Researcher: The target is a CASTOR ACT domain-containing protein from Chytriomycetaceae, possibly one domain of it: MSTNTLTLSLLSDTYTIAKWKPAAIVSLWPLLLPLTEPKTPKSFFSLSVTHEEASLVVPHQIVANLQSQLELKTKDFPLSTEEGYAAFMVHGPLDFALVGILAQLTTALAKESISVFAVSTFNTDYILVKKDKAQAAIDAWKTHSNSFAVNIIQ

The starting minibinder is: SDDDRNKLYVFRFDLNSDDFEPEVFDDPDDDVIFSLTADADGVITLTFSAKDDVFTEDDLRAMLEAFQEYVEALRR

Predicted complex (target, then binder):
């Protein structure tokens, strides 16, 4: 059996996913720049804008401050927020034979009917699940991964 | 330009790297017109597309300039 191991880190923060109208990006993105500084414990954020929405994935503790600053400057309120996500950071393997790793991870969750929100950055994939489903997600990955062993760092 | 409307620009910045040149992709599949991510390993990625009129050229230029100035300040 292949012994390739895929490692995921469960990040310590709880995450919120929030959406605004696309035009809010003009006011929102400068508020995120100070958050780009490295942190301990590790965290991430992702802002993604399409024609339909500006979507932000961010540590929950930051949300109130962001909303207060937007209210003061532009009166932009979120269209929706969804709280209570655990985030798993995927440590990328260097081996090309593991192409499609994110698809395999999300397929395993789908087999257990676990809803997922996935974010891909240039170097890193993040998989978000509701916090009360985090252990079930770990179990699903260990049960349904055929191409690699899954190691979870908490 | 019509050619510019089908391009996606990706700026990747690692705080330990001097590389700031964008990677340019023709005819991208995704609908993303702007993104900013900061991953847990300290890599910051700014992505934007010229295929949309959501932002004026001046807005995009100002965003890029502000990002570059902030990133350069972090390096000092």
């Amino acid at each position: 059996m292949s012994t390739n191991t895929l490692t995921l880190s469960l990040l310590s923060d709880t995450y919120t996913i929030a959406k605004w109208k696309p035009a809010a990006i003009v006011s929102l993105w400068p508020l995120l720049l100070p958050l780009t500084e490295p942190k301990t414990p590790k965290s991430f954020f992702s802002l993604s804008v399409t024609h339909e929405e500006a979507s932000l994935v961010v540590p929950h503790q930051i949300v109130a401050n962001l909303q207060s600053q937007l209210e003061l400057k532009t009166k932009d309120f979120p269209l929706s927020t969804e709280e209570g996500y655990a985030a798993f950071m995927v440590h990328g393997p260097l081996d090309f034979a593991l192409v499609g790793i994110l698809a395999q991870l999300t397929t395993a969750l789908a087999k257990e009917s676990i809803s997922v929100f996935a974010v891909s950055t240039f170097n890193t994939d993040y998989i978000l699940v509701k916090k009360d489903k985090a252990q079930a997600a770990i179990d699903a990955w260990k049960t349904h991964s055929n191409s690699f062993a899954v190691n979870i760092i908490q | 330009s019509d050619d510019d409307r089908n391009k996606l620009y990706v700026f990747r910045f690692d705080l330990n790297s001097d590389d700031f040149e964008p990677e340019v992709f023709d005819d991208p599949d995704d609908d993303v017109i702007f993104s900013l991510t900061a991953d847990a390993d300290g890599v910051i990625t700014l992505t934007f597309s010229a295929k949309d009129d959501v932002f004026t050229e001046d807005d995009l230029r100002a965003m890029l300039e502000a990002f570059q100035e902030y990133v350069e300040a972090l390096r000092r």

What does the site look like?

Modeller: The binder's third strand pairs with the target strand spanning F45 to V49. Its second helix meets a helical patch around target V26, W29 and L33, while target T121, N123 and Y126 offer polar groups nearby. All structures here, and all verdicts on binding, come from computation, not measurement.

Researcher: Round one is L15T/Y70R. Binder L15, in a loop, touches target P38. Y70, on the second helix, contacts target L33 and hydrogen-bonds to E37.

Modeller: Predicted affinity increases greatly, making this the parent, the design we build on. T15 still touches target P38. R70 forms a salt bridge with target E37 and hydrogen-bonds to T36 and the L33 and P34 backbone. Arginine's reach and charge plausibly help, though neither replacement is tested alone.

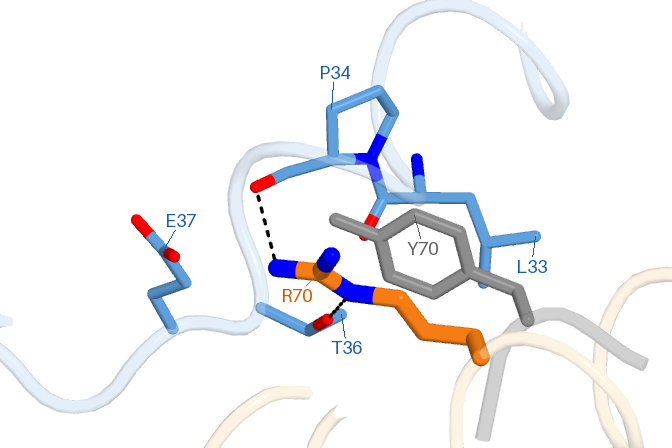
Y70R near target L33, P34, T36 and E37, with the old side chain gray, the new one orange and target residues blue. Throughout, dashed lines are the polar contacts of just the one model drawn; the description keeps to bonds found in a majority of the models.

Researcher: And D31A? That loop aspartate rests against target T50.

Modeller: It is predicted to destabilize the complex. Alanine only grazes target V49 and T50, so it may be too short.

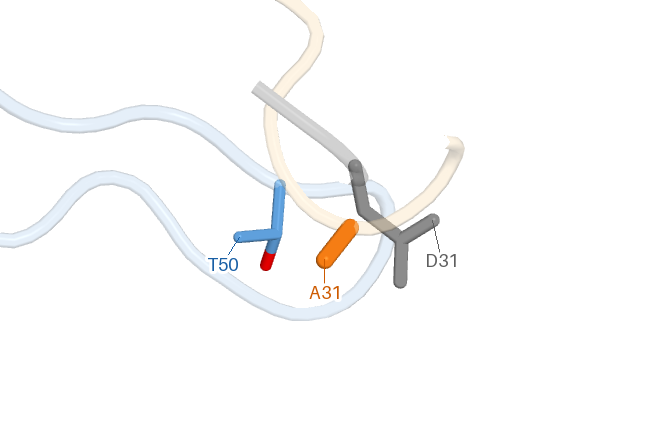
D31A beside target T50.

Researcher: What about T37A, on the pairing strand, where threonine contacts target S46 and T121?

Modeller: Predicted affinity decreases. Alanine keeps both contacts, but binder D39 loses its hydrogen bonds to target T121 and Y126. Threonine, which suits strands, may help position that neighbour.

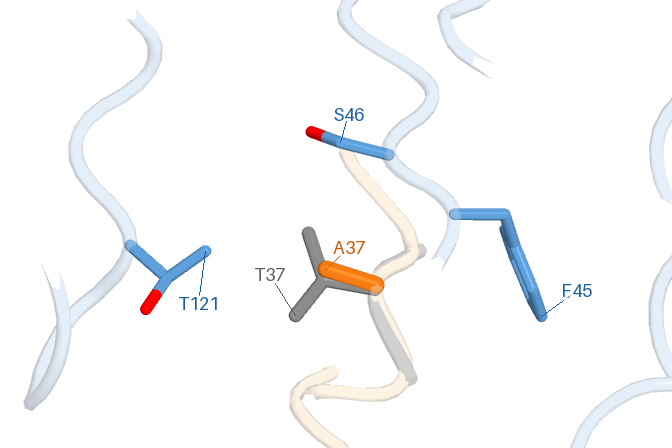
T37A with target F45, S46 and T121.

Researcher: Next is V32S/I44L. Loop residue V32 brushes target S48 to T50, and I44, on the fourth strand, touches target T36.

Modeller: Predicted affinity falls sharply. Their own contacts change little and hardly explain it. Losing two beta-branched side chains might unsettle the binder's sheet.

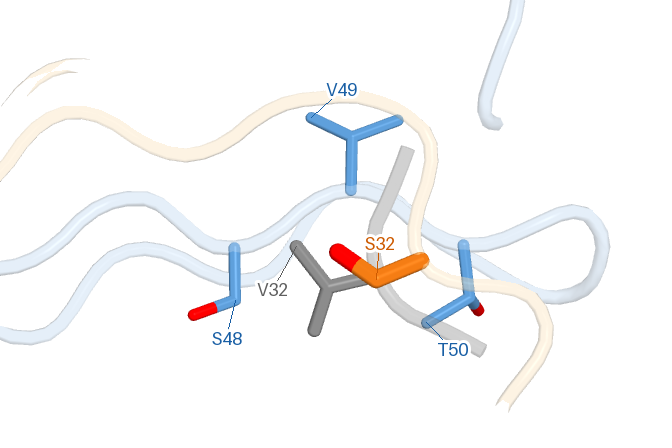
V32S near target S48, V49 and T50.

Researcher: How about I33M/D39M/R70K? On the pairing strand, I33 makes a backbone bond with target V49, and D39 hydrogen-bonds to target T121 and Y126. R70 pairs with target E37.

Modeller: Together they are predicted to destabilize the complex severely, leaving no reliable binding arrangement. Methionine cannot reproduce aspartate's hydrogen bonds, and lysine has fewer donors than arginine, but the blame cannot be divided.

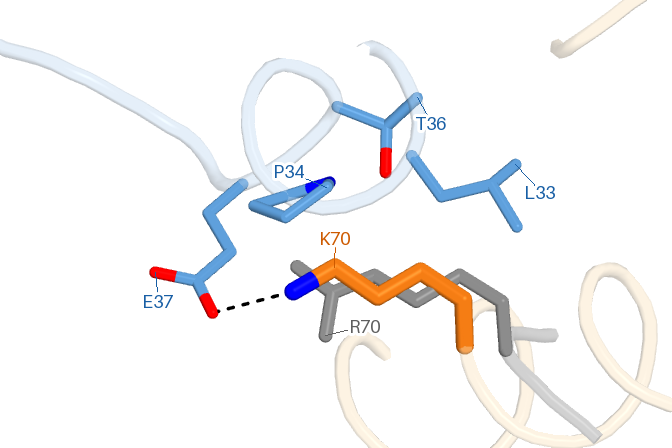
R70K with target L33, P34, T36 and E37.

Researcher: Then F34L/V43I/R61A. F34, on the pairing strand, contacts target I25, W29, L47 and V49. V43, on the fourth strand, touches target N123, while helical R61 has no lasting contact.

Modeller: This set is predicted to stabilize the complex and becomes the parent. L34 retains target W29 and V49, I43 retains N123, and A61 stays clear. Binder L36 and L46 now reach target W29, perhaps because the smaller residue at 34 makes room, though any of the three could contribute.

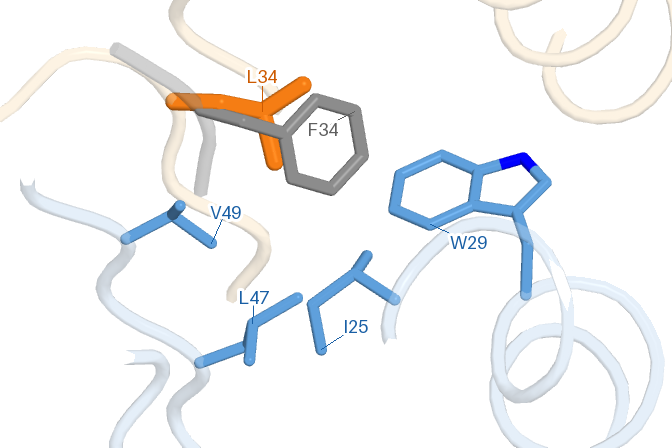
F34L among target I25, W29, L47 and V49.

Researcher: What of F20Y/M63L? F20, on the second strand, has no steady partner on the target. M63, on the second helix, lies against target V26 and W29.

Modeller: Predicted affinity goes down. Y20 also lacks a partner, and L63 keeps target W29 but loses V26. Methionine's longer chain may span this patch better.

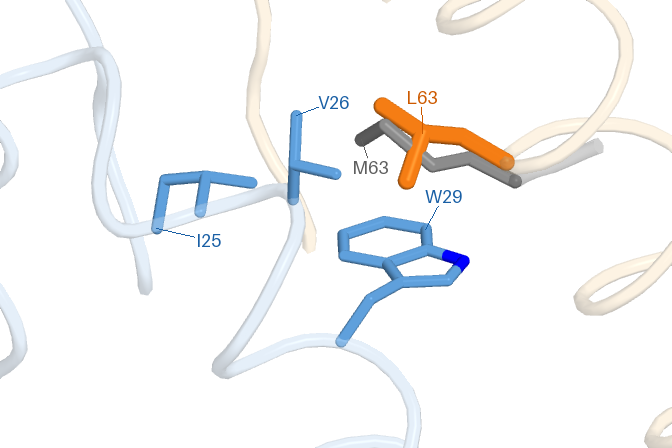
M63L with target I25, V26 and W29.

Researcher: And D41E/A66G? Loop residue D41 forms a salt bridge with target K42, and helical A66 skims target W29 and L33.

Modeller: Predicted affinity is essentially unchanged, and the parent stays. Glutamate preserves the salt bridge, and glycine probably gives up little from so light a contact.

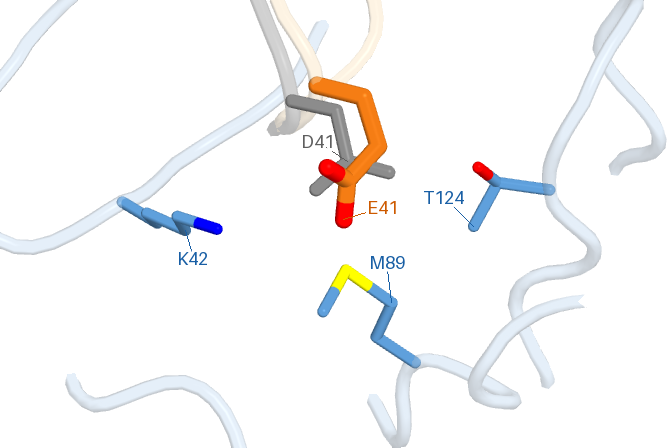
D41E near target K42, M89 and T124.

Researcher: What does D18L do? That second-strand aspartate makes no persistent target contact.

Modeller: It is predicted to stabilize the complex, so it is carried forward. Leucine has no target partner either, although binder A38 regains target T36. The effect is probably indirect, perhaps because leucine suits a strand better.

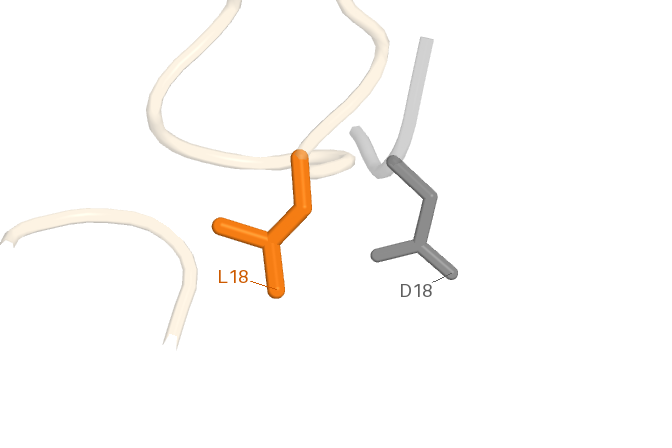
D18L, with the old binder laid onto the new pose and no target residue close enough to draw.

Researcher: Now S35L/A38E, both on the pairing strand. S35 lightly touches target L47 and S48. A38 contacts target T36 and F45, bonding to the latter's backbone.

Modeller: Predicted affinity drops steeply, and no dependable pose emerges. Larger side chains may obstruct strand pairing, and glutamate would bring a charge beside nonpolar target F45.

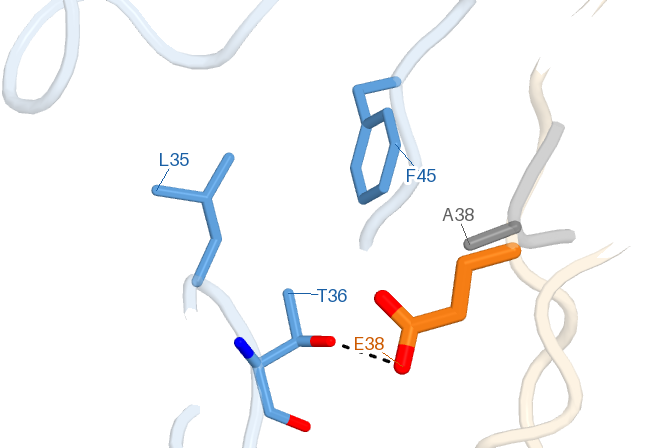
A38E near target L35, T36 and F45.

Researcher: How does D31S/L36F/F55Y fare? D31 touches target T50. L36, midway along the pairing strand, contacts target W29, F45 and L47. Loop residue F55 covers target I25, V26 and V49.

Modeller: A large decrease in affinity is predicted. F36 additionally reaches target L32, L33 and T36, but S31 makes only glancing contacts and Y55 merely brushes target V26. The new ring at 36 may crowd the interface, although the other replacements could matter as much.

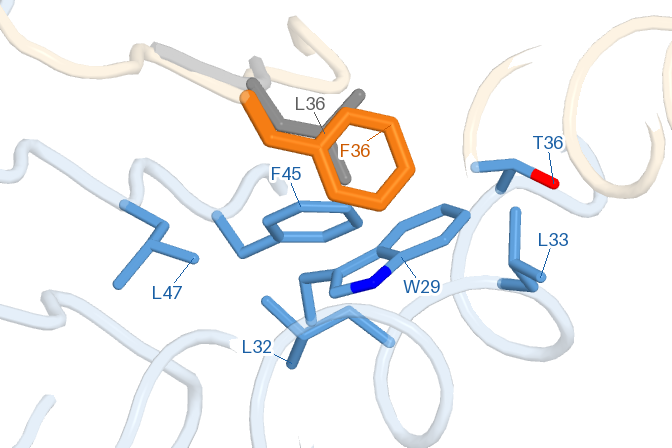
L36F among target W29, L32, L33, T36, F45 and L47.

Researcher: What about L36F/D39M? L36 has those same hydrophobic neighbours, and D39 now hydrogen-bonds to target T121, N123 and Y126.

Modeller: The pair is predicted to be strongly destabilizing, with no trustworthy placement of the binder. Extra bulk at 36, lost polar bonds at 39, or both could be responsible.

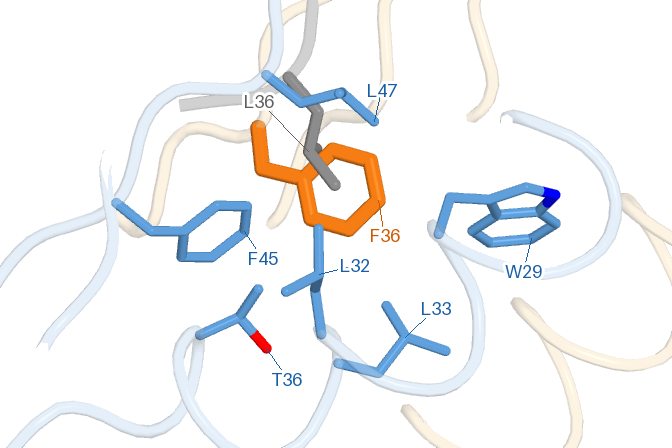
L36F with target W29, F45, L47 and their neighbours.

Researcher: And D39Y/F55D, replacing that hydrogen-bonding aspartate and the phenylalanine over target I25, V26 and V49?

Modeller: Predicted affinity plunges, and the pose is uncertain. Tyrosine is probably too large for the polar cluster, while aspartate would put a charge against a hydrophobic surface.

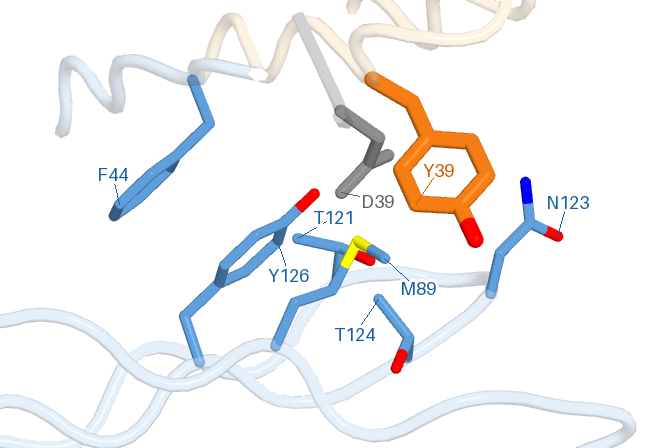
D39Y near target T121, N123 and Y126.

Researcher: Take A40V/M63L. Loop residue A40 touches target K42, and its backbone bonds to target Y126. M63 spans target V26 and W29.

Modeller: Predicted affinity decreases. V40 keeps its contacts and adds target L11, S43 and M89, yet L63 again loses V26. That recurring loss points toward methionine, without proving it the cause.

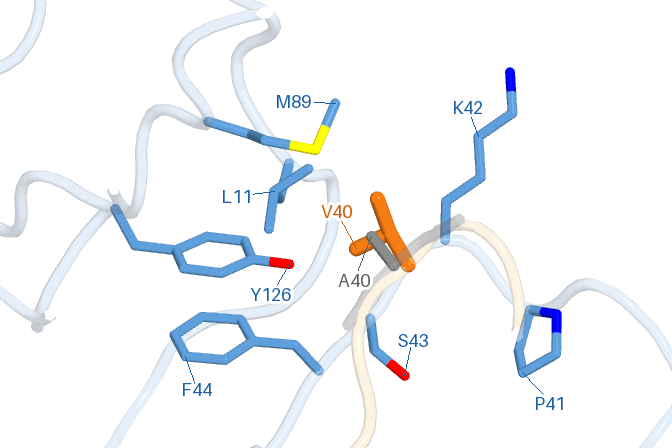
A40V with target L11, K42, S43, M89 and Y126.

Researcher: What about L36Y alone, replacing the leucine against target W29, F45 and L47?

Modeller: It is predicted to destabilize the complex greatly. Tyrosine adds target L32, but binder L34 loses target W29, A38 loses T36 and F25 loses F122. As may be true of phenylalanine, the ring seems to displace neighbouring contacts.

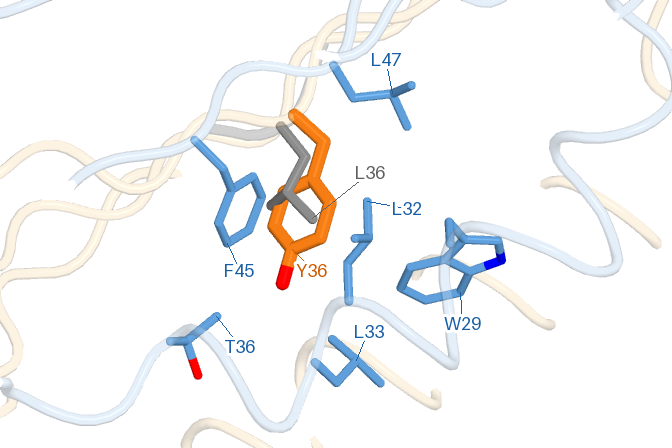
L36Y among target W29, L32, F45 and L47.

Researcher: And R12F? That first-strand arginine only grazes target N123.

Modeller: Predicted affinity declines drastically, and the binder has no convincing pose. Such a faint contact does not explain this; arginine may instead support the binder's own structure.

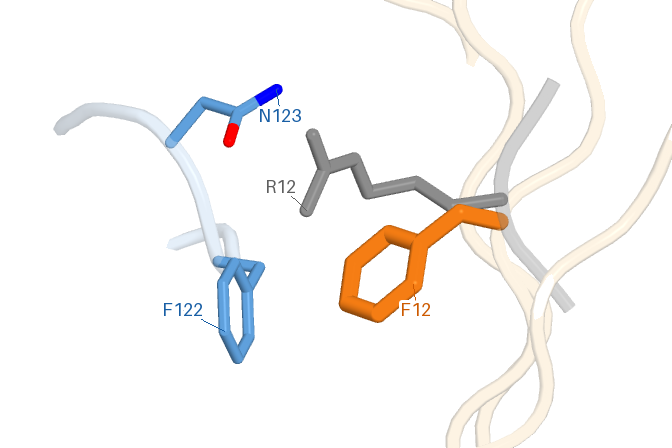
R12F near target F122 and N123.

Researcher: Which design comes out best?

Modeller: The round nine parent, carrying L15T/D18L/F34L/V43I/R61A/Y70R, is predicted to bind far better than the start: SDDDRNKLYVFRFDTNSLDFEPEVFDDPDDDVILSLTADADGIITLTFSAKDDVFTEDDLAAMLEAFQERVEALRR

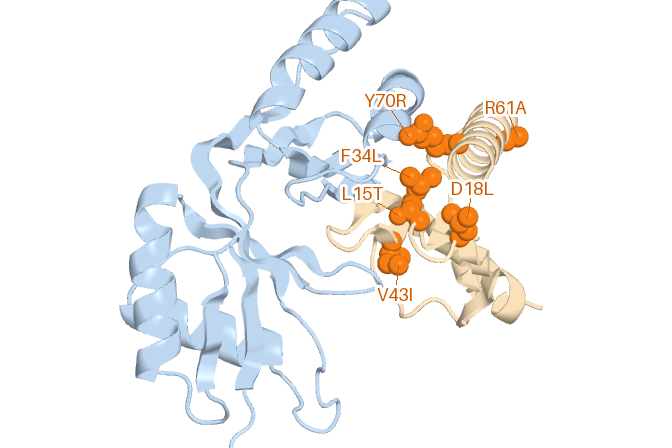
The whole final complex, with the target pale blue, the binder pale orange and side chains differing from the start as orange spheres.

Researcher: So what does this target want?

Modeller: The predictions favor backbone pairing from binder positions 33 to 38, with leucine at 36 and threonine at 37, plus aspartate at 31 beside target T50. Leucine at 18 helps from outside the interface.

Combined replacements suggest, less firmly, leucine at 34, phenylalanine at 55 and methionine at 63 for the hydrophobic patch around target V26, W29 and V49. They also favor aspartate at 39 for target T121, N123 and Y126, and arginine at 70 for target E37. Either acidic residue serves at 41, opposite target K42.

Avoid aromatics at 36 and phenylalanine at 12, and be wary of enlarging 35 and 38 or giving up beta branching at 32 and 44. Extra contacts at one position do not ensure higher predicted affinity.